The target is a bacterial YdhG-like domain-containing protein.

Target sequence: MAASVFEDKATMPDDKMLAKALGKSNRLWQEIKKHLKAEYGELIEEWKFYGQKSGWILKTLLKKRNLFFFIPLKGSFHVSFVFGEKAVAAVEKSGLPKELITELKNARKYAEGRGLRIDVKNSADLEHIKKLVGIKVNN

Starting nanobody, numbered sequentially along the chain: EVQLVESGGGLVQPGGSLTLSCAASGFDFDLFSMAWYRQAPGKKRELVAFISTSGNTEYMDSVKGRFTISRDNAKNSVYLQMNSLRAEDTAVYYCAAISFDGRILSWGQGTLVTVSS

Every structure and outcome described here is a computed prediction, and none comes from an experiment.

## Design 1: Phe100 to Val

The first swap changes the binder's phenylalanine 100 to valine. In the starting design, this CDR3 ring rests against the target's Tyr50, Ile57, Phe69 and Ile71.

The swap is predicted to destabilize the complex severely, and the variant cannot be placed reliably on the target. Valine is also hydrophobic, but it is probably too short to fill this aromatic and aliphatic patch.

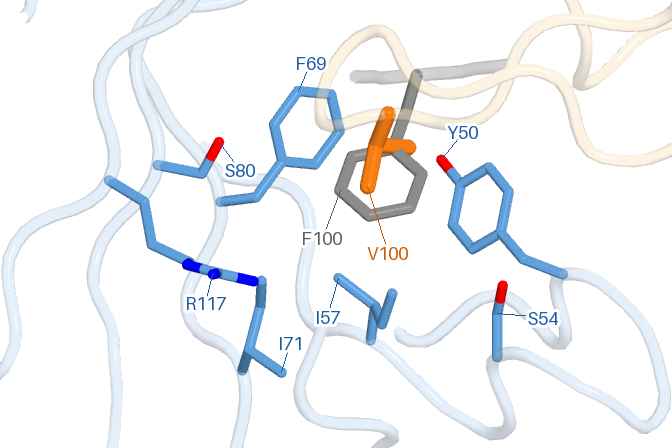
Phenylalanine 100 to valine, with the old side chain in gray, the new one in orange, and target residues including Tyr50, Ile57, Phe69 and Ile71 in blue. Dashes in these pictures mark polar contacts in a single prediction; the text goes by what most predictions agree on, which may be fewer bonds.

## Design 2: Asp101 to Tyr

Again from the starting design, this swap takes aspartate 101 to tyrosine. The aspartate, also in CDR3, only grazes the target's Met1 and Tyr110.

Tyrosine is predicted to be very harmful, and no dependable binding arrangement emerges. The aspartate's light contacts do not explain so large an effect, though its charge or its compact size could matter.

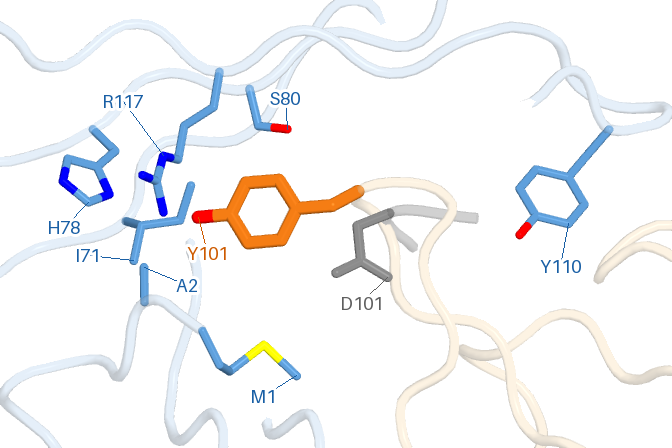
Aspartate 101 to tyrosine, shown with the target's Met1, Ser80, Tyr110 and Arg117.

## Design 3: Asp101 to Phe

Changing the binder's aspartate 101 to phenylalanine puts a ring with no hydroxyl where the acid brushes the target's Met1 and Tyr110.

This is predicted to be deleterious, though less so than tyrosine. The binder's placement is again uncertain. Both rings add bulk and remove a negative charge, and either change could be responsible. The starting design remains the best design so far.

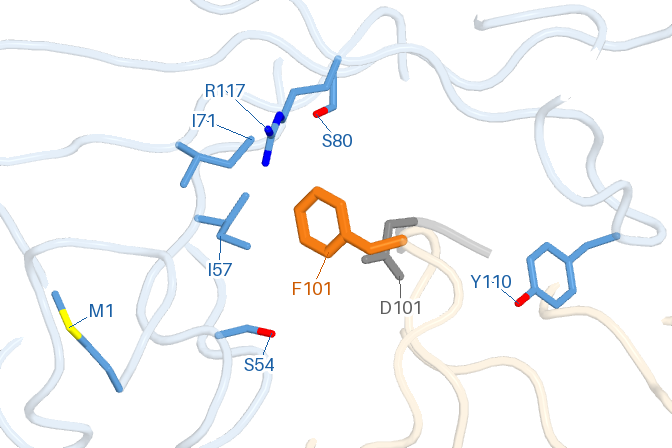
Aspartate 101 to phenylalanine, with target residues including Ile71, Ser80, Tyr110 and Arg117.

## Design 4: Glu58 to Gln

In CDR2, the swap is glutamate 58 to glutamine. The glutamate has no consistent contact with the target.

Glutamine is predicted to stabilize the complex, and this becomes the best design so far. Gln58 lies against the target's Ala111 and hydrogen bonds to its backbone, while the binder's Ser33 loses a hydrogen bond to the target's Glu112. An amide can donate a hydrogen bond, which a charged carboxylate cannot, and it is easier to take out of water. Both properties probably suit this target loop.

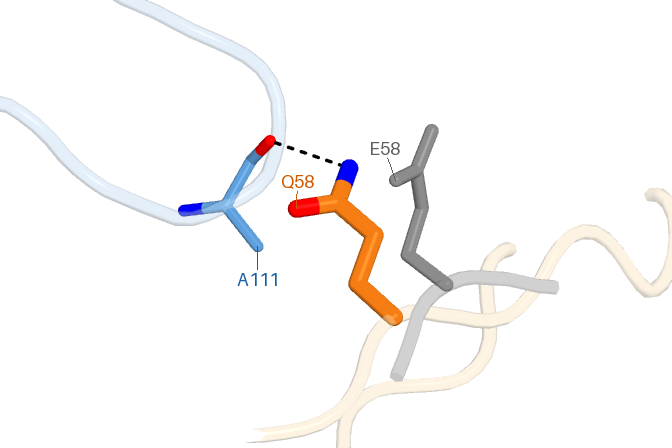
Glutamate 58 to glutamine, beside the target's Ala111.

## Design 5: Ser52 to Met

With Gln58 carried forward, this design changes serine 52 to methionine. The small CDR2 serine makes only glancing contact with the target's Glu112.

The longer side chain is predicted to be harmful. Met52 leans on Glu112 and the binder's Ser33 regains its hydrogen bond to that residue, but Gln58 loses its bond to the backbone of the target's Ala111. The added bulk may shift the target loop relative to Gln58, at a cost the new contacts do not repay.

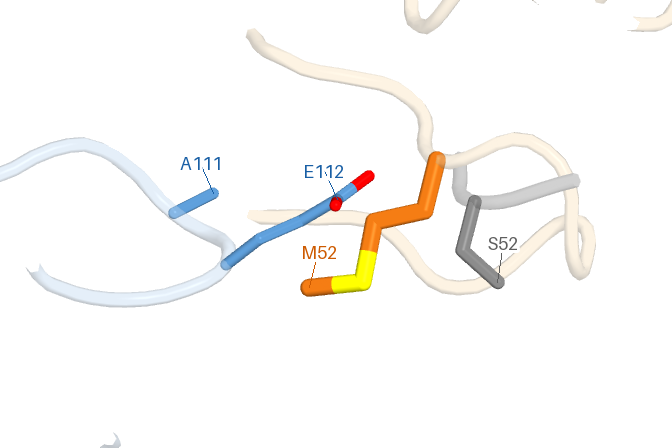
Serine 52 to methionine, next to the target's Ala111 and Glu112.

## Design 6: Asp101 to Thr

Here the binder changes aspartate 101 to threonine. In the best design so far, the aspartate lightly touches the target's Ser80 and Tyr110.

The swap is predicted to destabilize the complex greatly, leaving no trustworthy structure to inspect. Threonine is small and polar, so excess bulk looks insufficient to explain the results at this position. Loss of charge fits them better.

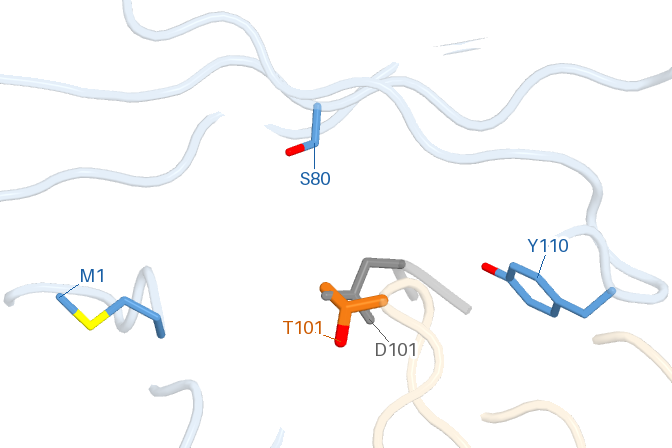
Aspartate 101 to threonine, with the target's Met1, Ser80 and Tyr110.

## Design 7: Asp101 to Trp

Swapping aspartate 101 to tryptophan places the largest side chain at the CDR3 position that skims the target's Ser80 and Tyr110.

Tryptophan is predicted to be strongly deleterious. The binder finds no convincing position on the target, plausibly because the charge is gone, with the broad ring perhaps adding a clash.

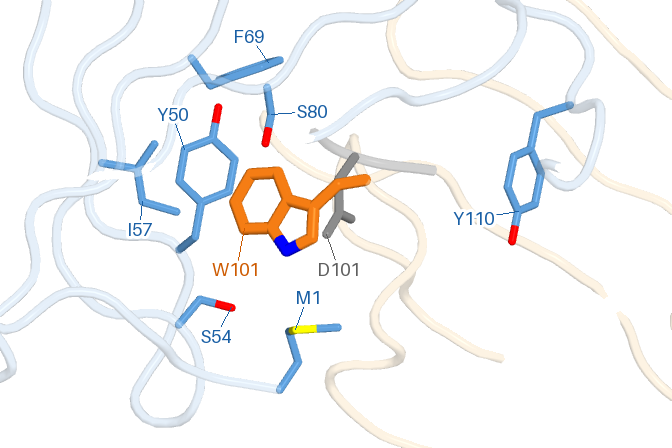
Aspartate 101 to tryptophan, among target residues including Tyr50, Phe69, Ser80 and Tyr110.

## Design 8: Asp28 to Val

In CDR1, this design changes aspartate 28 to valine. The aspartate just reaches the target's Phe49.

Valine is predicted to be harmful. It does settle against the target's Phe49 and Tyr50, and other contacts appear: the binder's Phe50 meets the target's Tyr110, Asp101 hydrogen bonds to the target's Ser80, and Arg103 lies against the target's Arg117. These gains do not readily explain the outcome, although bringing arginines together may cost something. More contacts need not mean a better design.

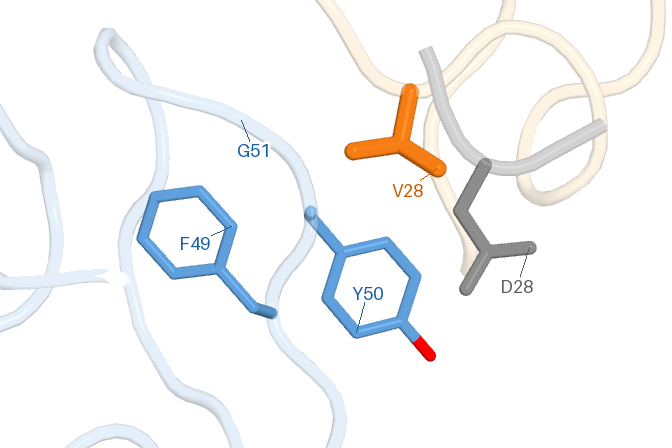
Aspartate 28 to valine, near the target's Phe49, Tyr50 and Gly51.

## Design 9: Asp101 to Ser

This swap turns the binder's aspartate 101 to serine, shortening the residue that sits at the edge of the target's Ser80 and Tyr110.

Serine is predicted to be very harmful, and the modelled arrangement is too uncertain to read contacts from. As with threonine, a hydroxyl seems unable to stand in for a carboxylate.

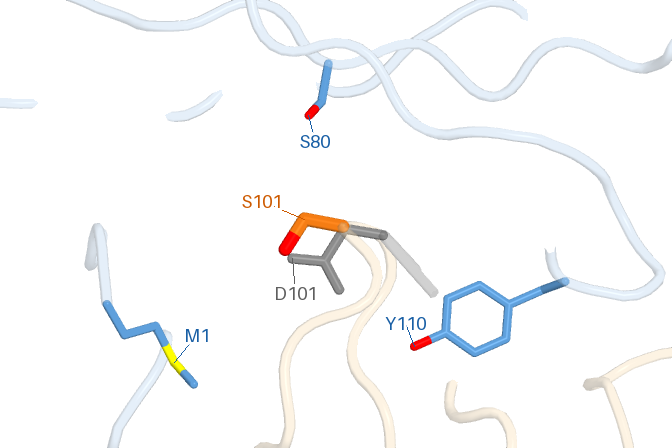
Aspartate 101 to serine, alongside the target's Met1, Ser80 and Tyr110.

## Design 10: Ile98 to Trp

Elsewhere in CDR3, the swap is isoleucine 98 to tryptophan. The isoleucine sits against the target's Tyr110.

The change is predicted to destabilize the complex by a wide margin. Trp98 keeps contact with Tyr110 and reaches the target's Arg108, and the binder's Ser33 regains its hydrogen bond to the target's Glu112. Nothing in these contacts accounts for the loss. The rigid ring may simply be too large for a space that suits isoleucine.

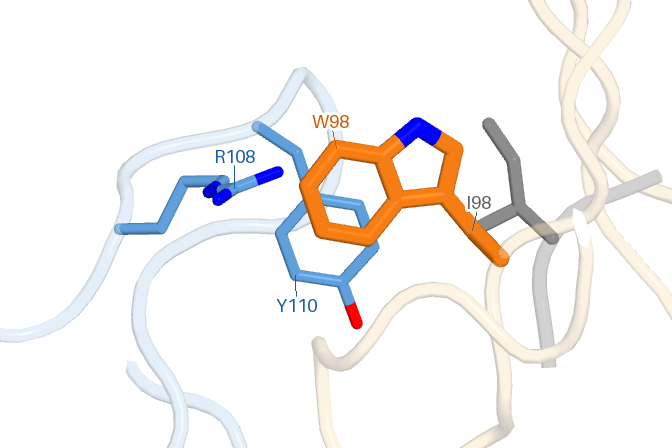
Isoleucine 98 to tryptophan, with the target's Arg108 and Tyr110.

## Design 11: Ser33 to Asn

This design changes serine 33 to asparagine in CDR1. In the best design so far, the serine is only in faint contact with the target's Glu112.

Asparagine is predicted to be deleterious, even though it forms a hydrogen bond to Glu112. Polar groups give up bonds to water when they pair, so the new bond may gain too little to offset fitting in a larger residue.

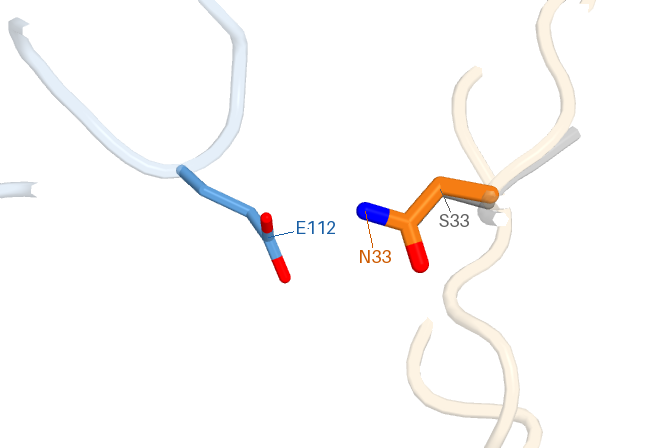
Serine 33 to asparagine, beside the target's Glu112.

## Design 12: Leu105 to Tyr

Toward the end of CDR3, the swap is leucine 105 to tyrosine. The leucine makes no lasting contact with the target.

Tyrosine is predicted to be highly beneficial, and it joins Gln58 in the best design so far. Tyr105 lies against the target's Gly51 and Lys53, hydrogen bonds to the backbone of the target's Gln52, and bonds through its own backbone to Lys53. Glycine leaves the main chain accessible, so this loop probably suits a flat ring tipped with a hydroxyl.

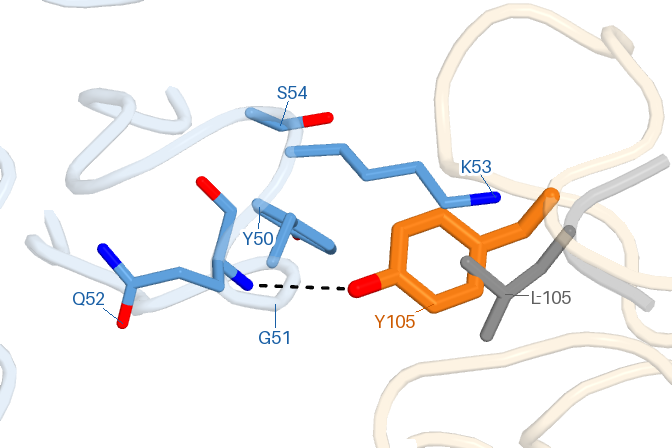
Leucine 105 to tyrosine, along the target loop from Tyr50 to Ser54.

## Design 13: Asp101 to Leu

On this new background, the binder changes aspartate 101 to leucine. The aspartate now forms a salt bridge with the target's Arg117.

Leucine is predicted to destabilize the complex sharply, and no reliable placement results. It branches much as aspartate does but cannot pair with arginine. Every replacement tried here removes the negative charge, so the salt bridge offers a plausible common explanation, although it is not evident in the earlier backgrounds.

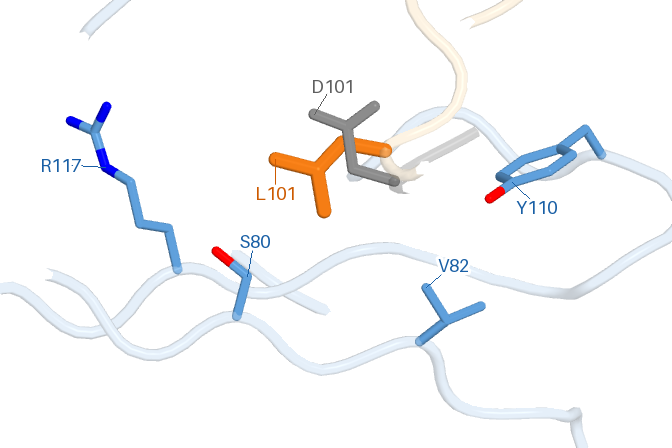
Aspartate 101 to leucine, with the target's Ser80, Val82, Tyr110 and Arg117.

## Design 14: Tyr105 to Arg

This swap takes the binder's tyrosine 105 to arginine. The tyrosine rests on the target's Gly51 and Lys53, with hydrogen bonds to Gln52 and Lys53.

Arginine is predicted to be very harmful. It trades those contacts for a hydrogen bond to the backbone of the target's Tyr50. Distant contacts shift too: among other changes, the target's Tyr110 loses the binder's Ile98 and gains Arg103, and the target's Ala111 packs with Leu47 in place of Gln58. A flexible, positive side chain is probably a poor substitute for a ring beside a lysine.

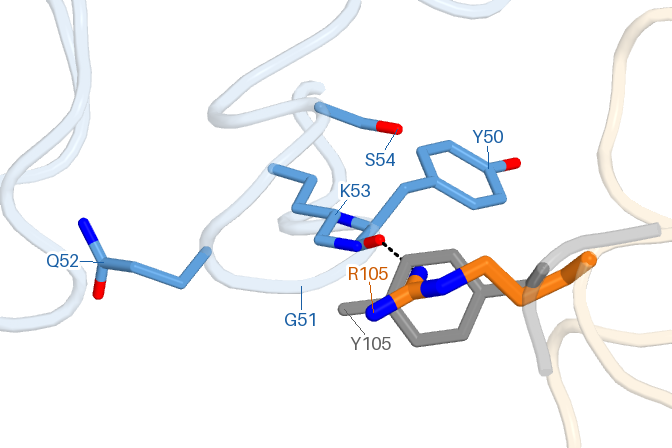
Tyrosine 105 to arginine, with target residues including Tyr50, Gln52 and Lys53.

## Design 15: Tyr105 to His

Changing tyrosine 105 to histidine gives the binder a smaller ring where tyrosine engages the target's Gly51, Gln52 and Lys53.

This swap is predicted to be strongly deleterious. His105 still touches Lys53 and keeps the backbone hydrogen bond to it, but the contacts with Gly51 and Gln52 disappear. Aromatic character alone seems insufficient without tyrosine's reach.

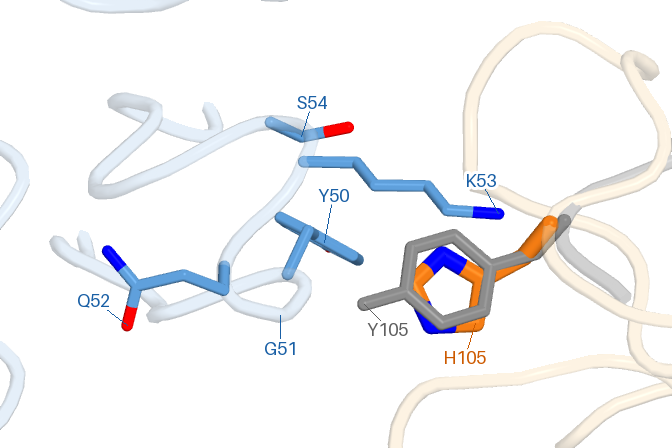
Tyrosine 105 to histidine, near the target's Gly51, Gln52 and Lys53.

## Design 16: Gln58 to Glu

This design returns the binder's glutamine 58 to glutamate while keeping Tyr105. The glutamine contacts the target's Ala111 and hydrogen bonds to its backbone.

The reversal is predicted to destabilize the complex. Glu58 stays against Ala111 but lacks the hydrogen bond. Elsewhere, the binder's Gly102 loses its backbone bond to the target's Arg108, and Phe50 gains contact with the target's Tyr110. Glutamine is now favored in two backgrounds, which supports the inference that its amide matters.

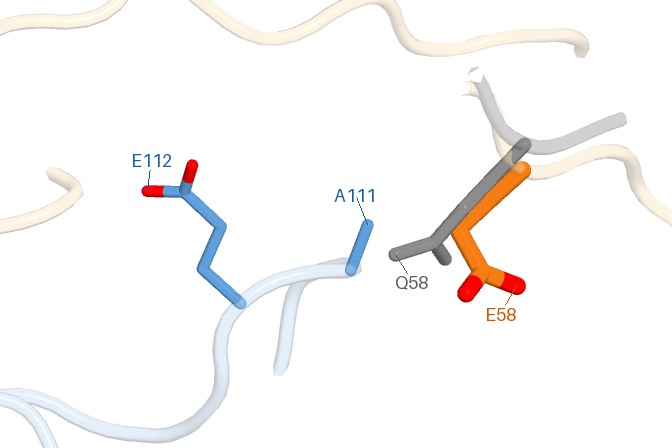
Glutamine 58 to glutamate, beside the target's Ala111 and Glu112.

## Design 17: Tyr105 to Asn

Here the binder's swap is tyrosine 105 to asparagine, putting a short amide in place of the ring that spans the target's Gly51 to Lys53.

Asparagine is predicted to be severely harmful. At this position, only the backbone hydrogen bond to Lys53 survives, and that bond needs no particular side chain. Tyrosine's advantage therefore probably comes from its ring and hydroxyl, though these variants do not separate the two.

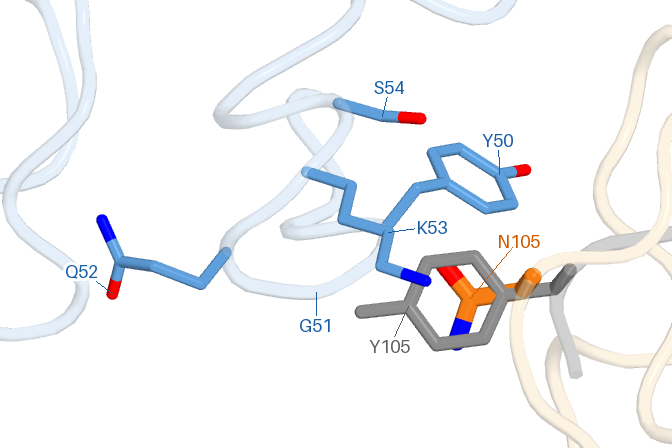
Tyrosine 105 to asparagine, along target residues Tyr50 to Ser54.

## Design 18: Gly102 to Leu

In CDR3, this design changes glycine 102 to leucine. The glycine hydrogen bonds through its backbone to the target's Arg108.

Leucine is predicted to be helpful, and it is kept. In place of that bond, Leu102 nestles among the target's Val82, Tyr110, Glu112, Gly113 and Arg114. The binder's framework also gains contacts: Val2 meets the target's Lys53, Tyr37 hydrogen bonds to Tyr110, and Leu47 rests on Arg108. The binder's Leu31 loses contact with the target's Lys48. Leucine probably fills a hollow that glycine leaves empty, and the wider adjustments may contribute.

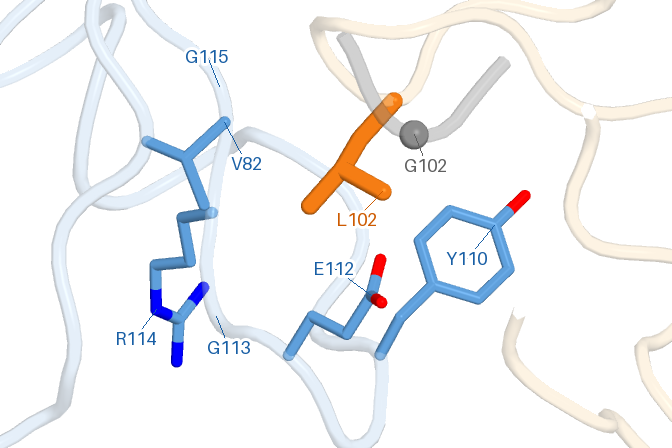
Glycine 102 to leucine, among the target's Val82, Tyr110, Glu112, Gly113 and Arg114.

## What this target wants from a binder

Design 18 is the best overall. Its Gln58, Leu102 and Tyr105 are together predicted to stabilize the complex greatly relative to the start, and its interface is modelled with confidence.

Final sequence: EVQLVESGGGLVQPGGSLTLSCAASGFDFDLFSMAWYRQAPGKKRELVAFISTSGNTQYMDSVKGRFTISRDNAKNSVYLQMNSLRAEDTAVYYCAAISFDLRIYSWGQGTLVTVSS

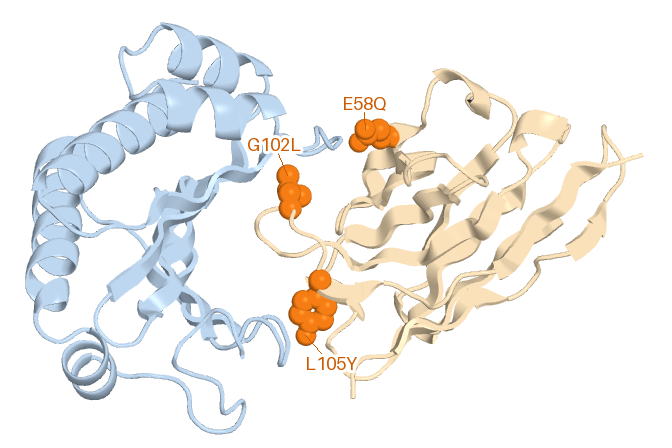
The whole final complex, with the target in pale blue, the binder in pale orange, and the side chains that differ from the start as orange spheres.

The predictions favor an interface carried mainly by CDR3. Position 100 suits a large hydrophobic ring against the target's Tyr50, Ile57, Phe69 and Ile71. Position 101 favors aspartate, which in the final model pairs with the target's Arg117 and hydrogen bonds to its Ser80. Leucine at 102 fills space near the target's Val82, and tyrosine at 105 engages the target loop from Gly51 to Lys53. Along the target's Tyr110 and Ala111, the predictions favor a moderately sized aliphatic residue at binder position 98 and a neutral amide at 58.

They argue against removing the charge at binder position 101, shrinking Phe100, or replacing Tyr105 with a shorter or positively charged residue. They also disfavor valine at 28 and the larger side chains tried at 33, 52 and 98, each of which adds contacts yet is predicted to destabilize the complex.